# Minibinder variants against MepB

The target was the MepB protein from Brochothrix thermosphacta.

Target sequence: MVYINPIDIPILKKILNYSDVTITEVLPETQNAEYDAFRFTIAGHTARFRKAKITPKKNGQFVAFWEKNTGGKNQPFHVNNTPDLLIIAVNDSLNTGYFIFPKHILITKKIISNNNSIGKMAMRIYPPWDLAMSTQAQKTQIWQNHFFHSDISKKTLHTIC

Starting binder sequence: MTKLERLKANLQLVKDGKEPVEQGPGDPFDLSELMQENMESDVDFDDDPVAFFENAIAKEEAK

This is the structural model for those sequences.
Amino acid sequence: MVYINPIDIPILKKILNYSDVTITEVLPETQNAEYDAFRFTIAGHTARFRKAKITPKKNGQFVAFWEKNTGGKNQPFHVNNTPDLLIIAVNDSLNTGYFIFPKHILITKKIISNNNSIGKMAMRIYPPWDLAMSTQAQKTQIWQNHFFHSDISKKTLHTIC
Amino acid sequence: MTKLERLKANLQLVKDGKEPVEQGPGDPFDLSELMQENMESDVDFDDDPVAFFENAIAKEEAK
């Protein structure tokens, strides 16, 4: 397998330019390429990476994270193939930020599958600058924003992990 | 099973509080593709799965 140099990927280069972290072992997850999908190691933690898509007609952003099963169909990721972190980059013309979800949150929120429950293949993500209008969207924004960071640093990753 | 039949079956599953079929064995249904097609919709699967499938059924019937 051939690792990508993170400085060749604009969104990862941005993270490296504004933080004290290293990013290594970068591999694409091409089945989700439209969401800038990668696996990598960051400051010693394994991570799955996505960039959310802005949905111009609707508040919040949209992100997908799925894999192909042996039958060629999409399925949620399972706890057994999930790295330490899920990192979702969010931005618009004025704002940039990162949701950094540790694996135990992905289990608690049923984002990934385990032996007892089926995970999700996509979700809406609500950065603090987006206006969540429905009661359920507001509840989602509240818990998600506990994991929102304006940048990624060793200190942040140490605190989360 | 047709896409419409799968959608109706999934609607009943979520009404019963059960998890929908993510991918239809032997049919074209794929929930992740449906969610991506409807990411601009007023109705999100995560917020209201019943309304999500009702909307998808209505769209399919209009074809």

All structures and binding outcomes described here were computed predictions, and none was measured experimentally.

## Round 1: P28D/D30R/E40D

With P28D/D30R/E40D, all in loops, the binder was predicted to bind more tightly than the starting design. R30 traded the old aspartate's hydrogen bond to target N74 for packing against target Q75, P76 and M121. The shorter D40 kept the glutamate's contacts with target T55 and K57 and added a hydrogen bond to the backbone of target K58. Binder position 28 made no consistent contact before or after. The pose also shifted, so no single change could take the credit. All were carried forward in the current lead.

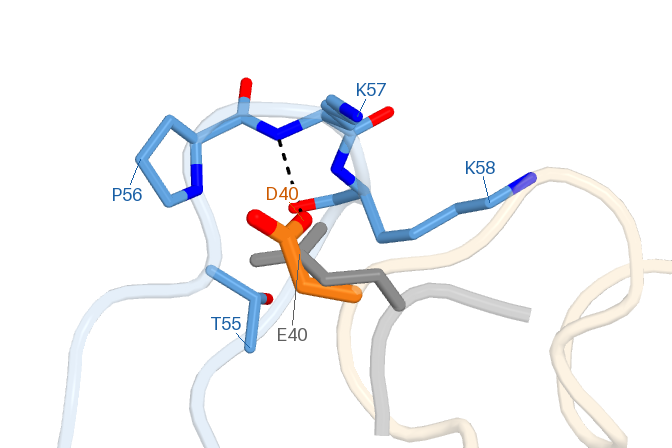
E40D beside target T55, P56, K57 and K58, with the old side chain in gray, the new one in orange and target residues in blue. The close-ups each come from a single predicted structure, whose polar contacts are dashed; the discussion ignores those that don't recur across predictions.

## Round 2: E33D/D42L/F45Y

The E33D/D42L/F45Y variant was predicted to bind more weakly than the current lead. In the lead, E33 in the binder's second helix rested against target M121, while loop residues D42 and F45 grazed target K58 and leaned on target Q136, respectively. The variant could not be placed reliably, which left the responsible change unclear, and it was set aside.

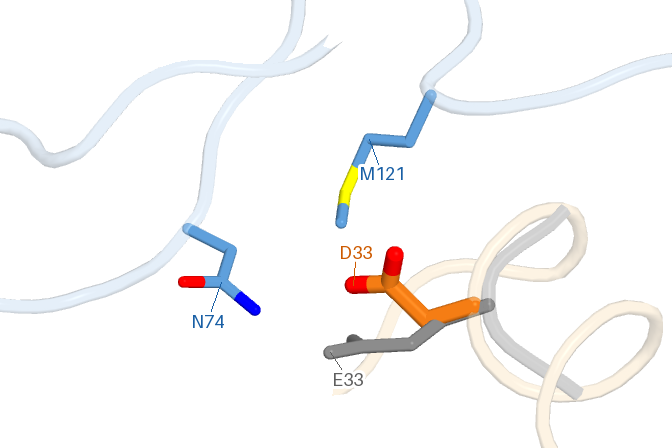
E33D near target N74 and M121, with the variant laid onto the earlier design's pose.

## Round 3: S41D

S41D weakened predicted binding and was dropped. This loop serine had hydrogen-bonded to target K58 through its own backbone. An acid might seem a good neighbor for lysine, but the variant had no dependable pose, suggesting that aspartate's size or charge disturbed the loop.

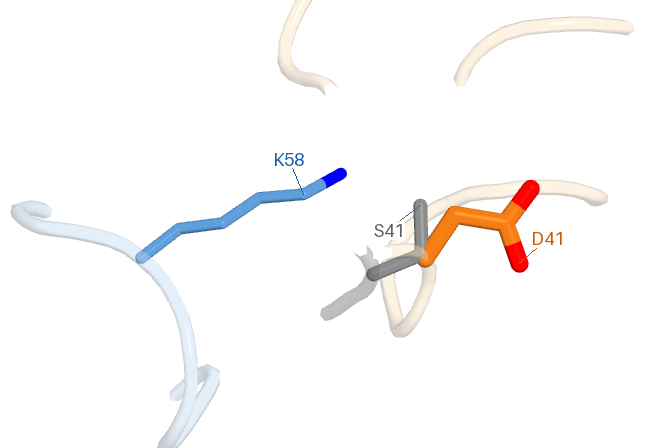
S41D beside target K58.

## Round 4: S32L

Carrying S32L, the binder was expected to bind more weakly, and the lead stood. S32, in the second helix, had formed a hydrogen bond to the backbone of target M121. Leucine is bulkier and has no hydrogen-bonding group in its side chain, either of which could have mattered, though its placement was uncertain.

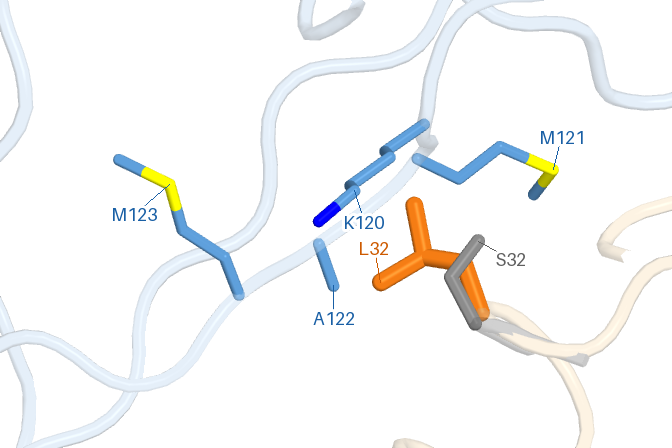
S32L near target K120, M121, A122 and M123, with the variant overlaid on the earlier pose.

## Round 5: D42Y

The loop change D42Y also gave weaker predicted binding and was not kept. Binder D42 had only brushed target K58, and the variant yielded no trustworthy pose, so the contacts did not explain the result. Lost negative charge or an altered loop shape may have contributed.

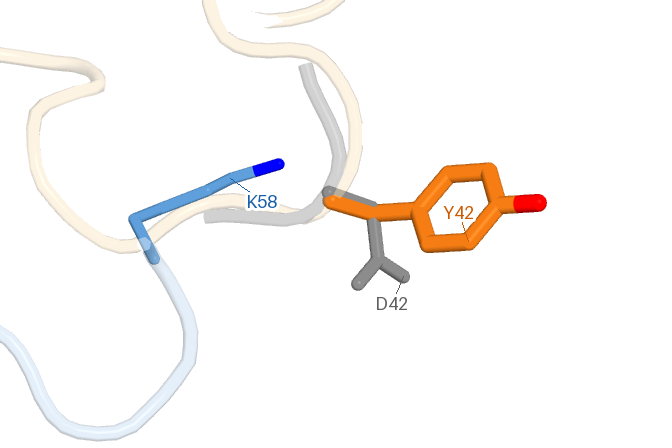
D42Y beside target K58.

## Round 6: S32D

S32D left predicted binding about the same. Aspartate preserved the hydrogen bond to the backbone of target M121 and also lay against that residue. Elsewhere, gains such as binder M35 meeting target F62 came with losses, including binder D40's bond to the backbone of target K57. Taken with S32L, this suggested that the position suited a small polar side chain. The lead kept serine.

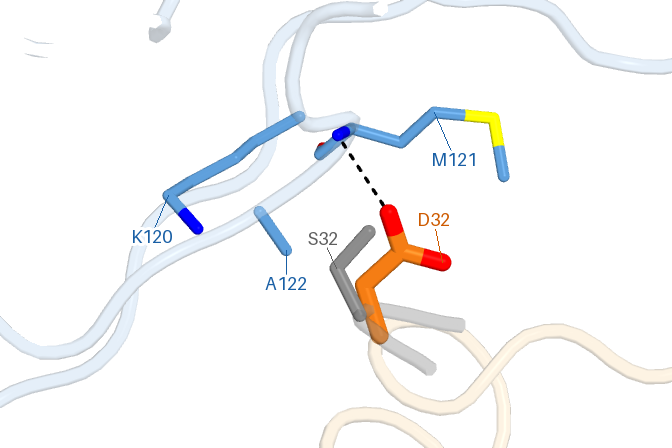
S32D beside target K120, M121 and A122.

## Round 7: F45N

The F45N variant was predicted to bind about as tightly as the current lead. The loop phenylalanine had rested on target Q136, whereas asparagine only skimmed target K58. As the pose shifted, binder M35 and M39 gained packing against target F62 and K53, respectively, and binder D44 lost its salt bridge to target R124. The aromatic ring appeared dispensable, but the change was not adopted.

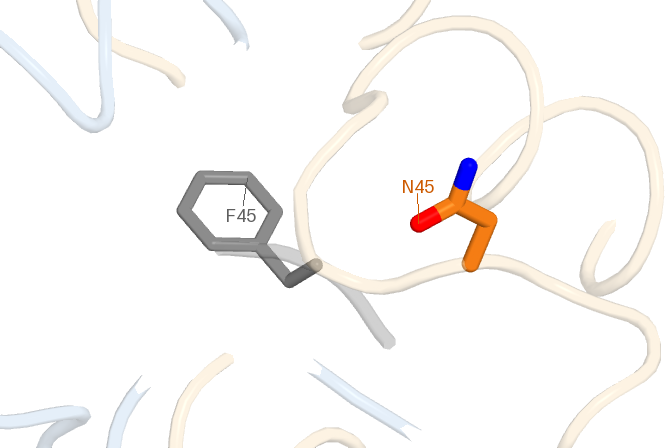
F45N, with the old binder laid onto the new pose and no target residue close enough to draw.

## Round 8: S41G

S41G made little difference to predicted binding. Glycine retained the backbone hydrogen bond to target K58, implying that the serine hydroxyl was not needed. Binder N38 and M39 gained backbone bonds to the same lysine, while binder D40 lost its hold on target T55 and K57. Serine stayed in the lead.

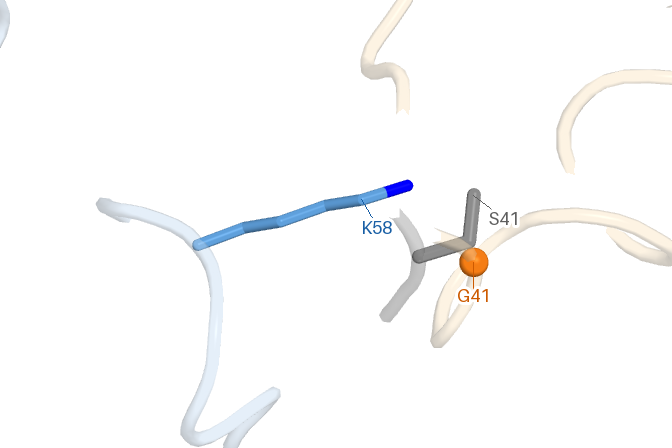
S41G beside target K58.

## Round 9: D40K

With D40K, the binder was predicted to bind far more weakly. D40 had nestled against target T55 and K57 and hydrogen-bonded to the backbone of target K57 and K58. A lysine side chain cannot accept such bonds and would bring positive charge to an already basic loop. That was a plausible cause, although no reliable pose showed it, and the change was discarded.

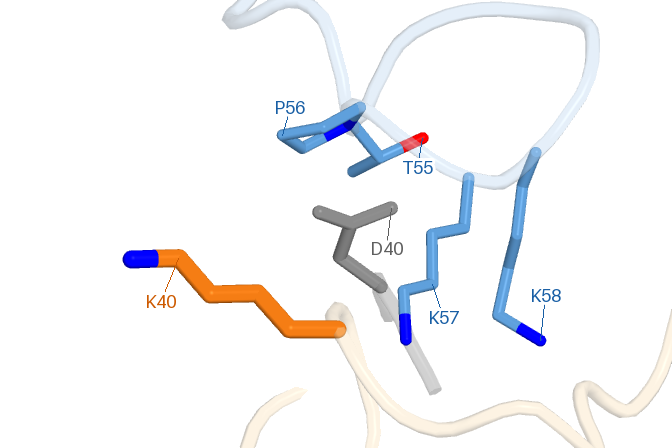
D40K beside target T55, P56, K57 and K58.

## Round 10: S41W

S41W caused a large drop in predicted binding and was rejected. In place of serine's backbone bond to target K58, no clear arrangement emerged. Since glycine had been tolerated, tryptophan's bulk may have prevented the loop from taking the shape that this bond required.

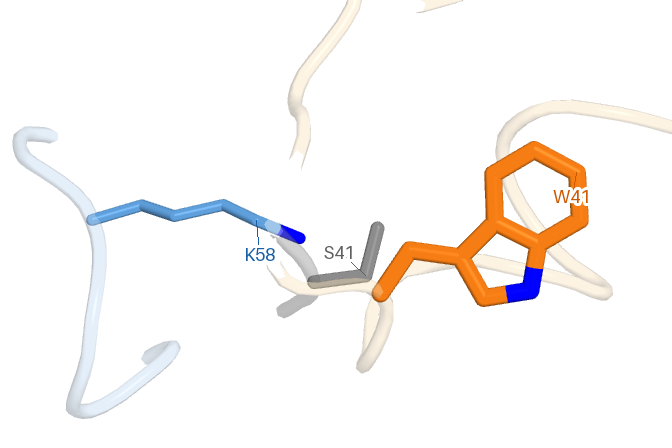
S41W beside target K58.

## Round 11: S41L

The S41L variant was computed to bind more weakly, leaving the lead unchanged. Its pose was too uncertain to show whether the backbone bond to target K58 survived. The penalty was milder than tryptophan's, consistent with a position sensitive to side-chain size.

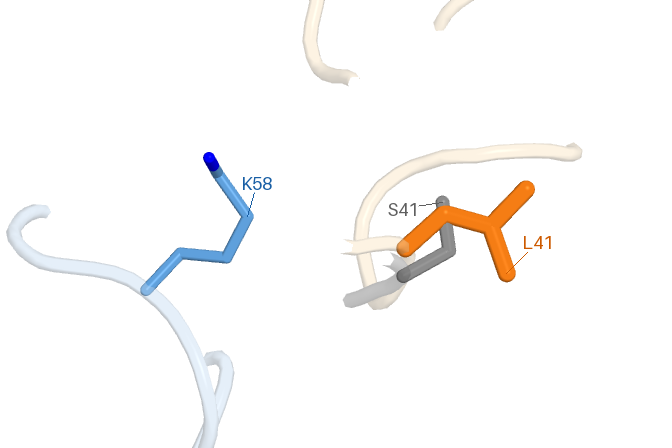
S41L beside target K58.

## Round 12: E33Q

Predicted binding weakened with E33Q, which was not retained. Glutamine is close to glutamate in size and could in principle have made the same contact with target M121, so packing did not explain the loss. With no settled pose to inspect, one possibility was that the binder's negative charge helped near this lysine-rich surface.

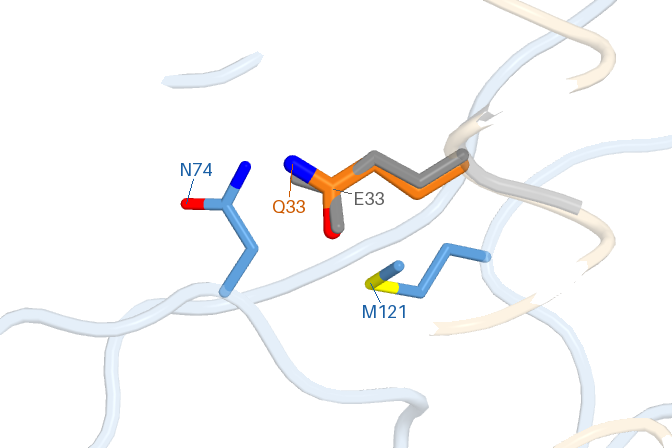
E33Q beside target N74 and M121.

## Round 13: E22F/D40M/D46V

Together, E22F/D40M/D46V gave a binder predicted to bind far more weakly. Each replaced an acidic loop residue with a hydrophobic one. E22 had only light contact with target I118, G119 and K120, but D40 had bonded to the backbone of target K57 and K58, and D46 had formed a salt bridge with target R124. Losing those polar interactions probably hurt, though the effects could not be separated. The variant lacked a credible pose and was dropped.

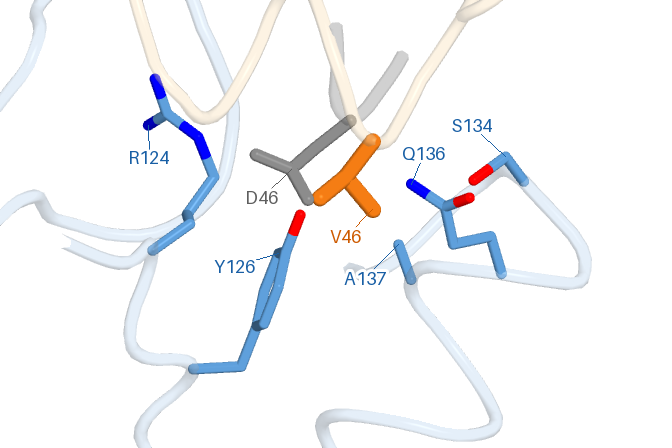
D46V near target R124, Y126, S134, Q136 and A137, with the variant laid onto the earlier pose.

## Round 14: E33Q/D40N/D46I

E33Q/D40N/D46I likewise produced much weaker predicted binding. The changes removed the binder's negative charges beside target M121, K57 and R124, and no firm placement remained. E33Q had already been unfavorable alone, so the larger loss suggested an added cost from D40N, D46I or both. None was carried forward.

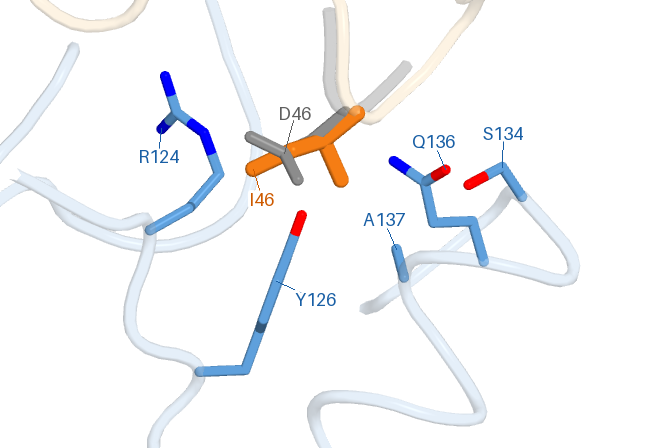
D46I near target R124, Y126, S134, Q136 and A137, with the variant overlaid on the earlier pose.

## Round 15: S41Y

With S41Y, the binder was expected to bind more weakly, and serine again stayed. The backbone bond to target K58 could not be assessed in the uncertain pose. Acidic, aliphatic and aromatic replacements had all lost ground here while glycine had not, which pointed to size more than any particular chemistry.

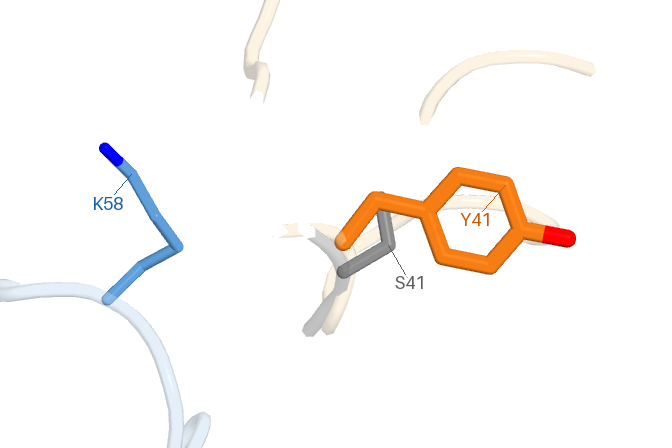
S41Y beside target K58.

## Round 16: D42I/D44E/D47P

The D42I/D44E/D47P variant was predicted to bind far more weakly and was set aside. In the lead's loop, D42 had grazed target K58, D44 had touched it while forming a salt bridge with target R124, and D47 had paired with the lysine's charge. Removing acids, lengthening another and constraining the backbone with proline could each have disrupted this network, but no reliable pose distinguished among them.

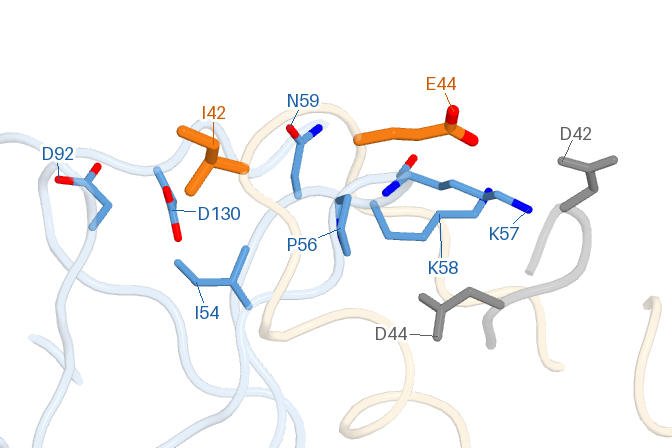
D44E and D42I near target residues including P56, K57, K58 and N59, with the variant laid onto the earlier pose.

## Round 17: D46E

The D46E variant was predicted to bind more tightly and became the current lead. Glutamate kept aspartate's packing against target R124 and its backbone bond to target S134, but gave up the salt bridge to the arginine. It now reached target Y126, A137 and T140 and hydrogen-bonded to target Q136 and T140. The extra methylene apparently let this loop residue engage the target helix. Binder M35 and P49 also gained contact with target F62 and Q136, respectively.

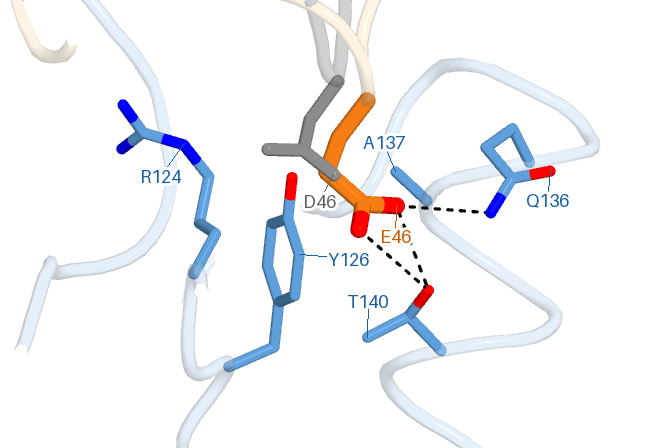
D46E beside target R124, Y126, Q136, A137 and T140.

## Round 18: Q23V

Adding Q23V gave a binder predicted to bind far more tightly than the current lead, and the change was kept. The loop glutamine had scarcely reached target I118, whereas valine sat against both I118 and P76 of the target. A compact hydrophobic side chain probably matched this nonpolar patch better. Binder D28 also gained a salt bridge to target K73, and binder S32 a bond to the backbone of target A122. Binder R30, S32 and E33 lost packing against target P76, K120 and M121, respectively.

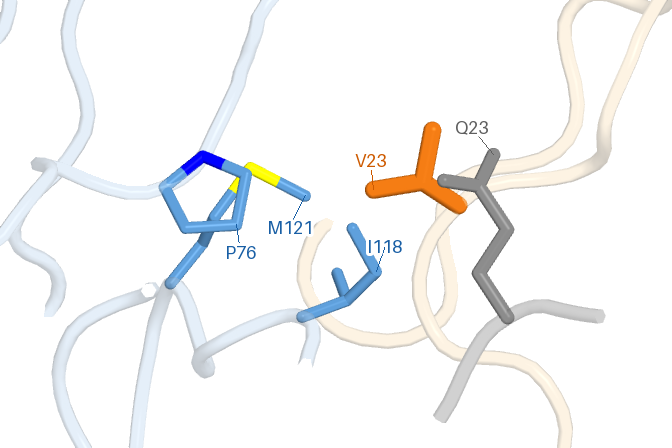
Q23V beside target P76, I118 and M121.

## The Q23V/P28D/D30R/E40D/D46E design

The best design overall carried Q23V/P28D/D30R/E40D/D46E. It was predicted to bind far more tightly than the starting design, with a confidently modelled interface.

Final binder sequence: MTKLERLKANLQLVKDGKEPVEVGPGDDFRLSELMQENMDSDVDFEDDPVAFFENAIAKEEAK

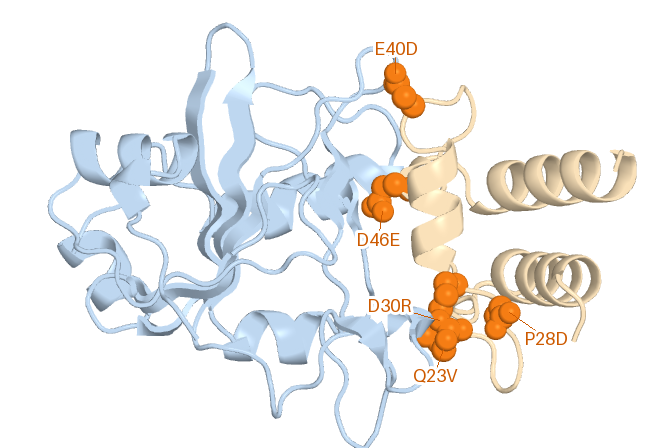
The whole final complex, with the target in pale blue, the binder in pale orange and side chains that differ from the start as orange spheres.

## What the predictions favored against MepB

The predictions favored an acidic binder loop facing the target's basic residues, with D40 bonding to the backbone of target K57 and K58 and D44 pairing with target R124. The clearest individual gains came from valine at binder position 23, against target P76 and I118, and glutamate at 46, long enough to reach target Y126, A137 and T140. Binder M35, Q36 and M39 covered target F62, while binder D28 and R30 engaged target K73 and N74, though none of these was tested alone.

Binder position 32 suited a small polar residue able to bond to the target backbone, position 33 did best with glutamate, and position 41 tolerated only serine or glycine among the residues tried. Position 45 did not need its ring. The changes to avoid, by these predictions, were larger side chains at 41, leucine at 32, positive charge at 40 and tyrosine at 42, along with stripping several acids from the binding face at once.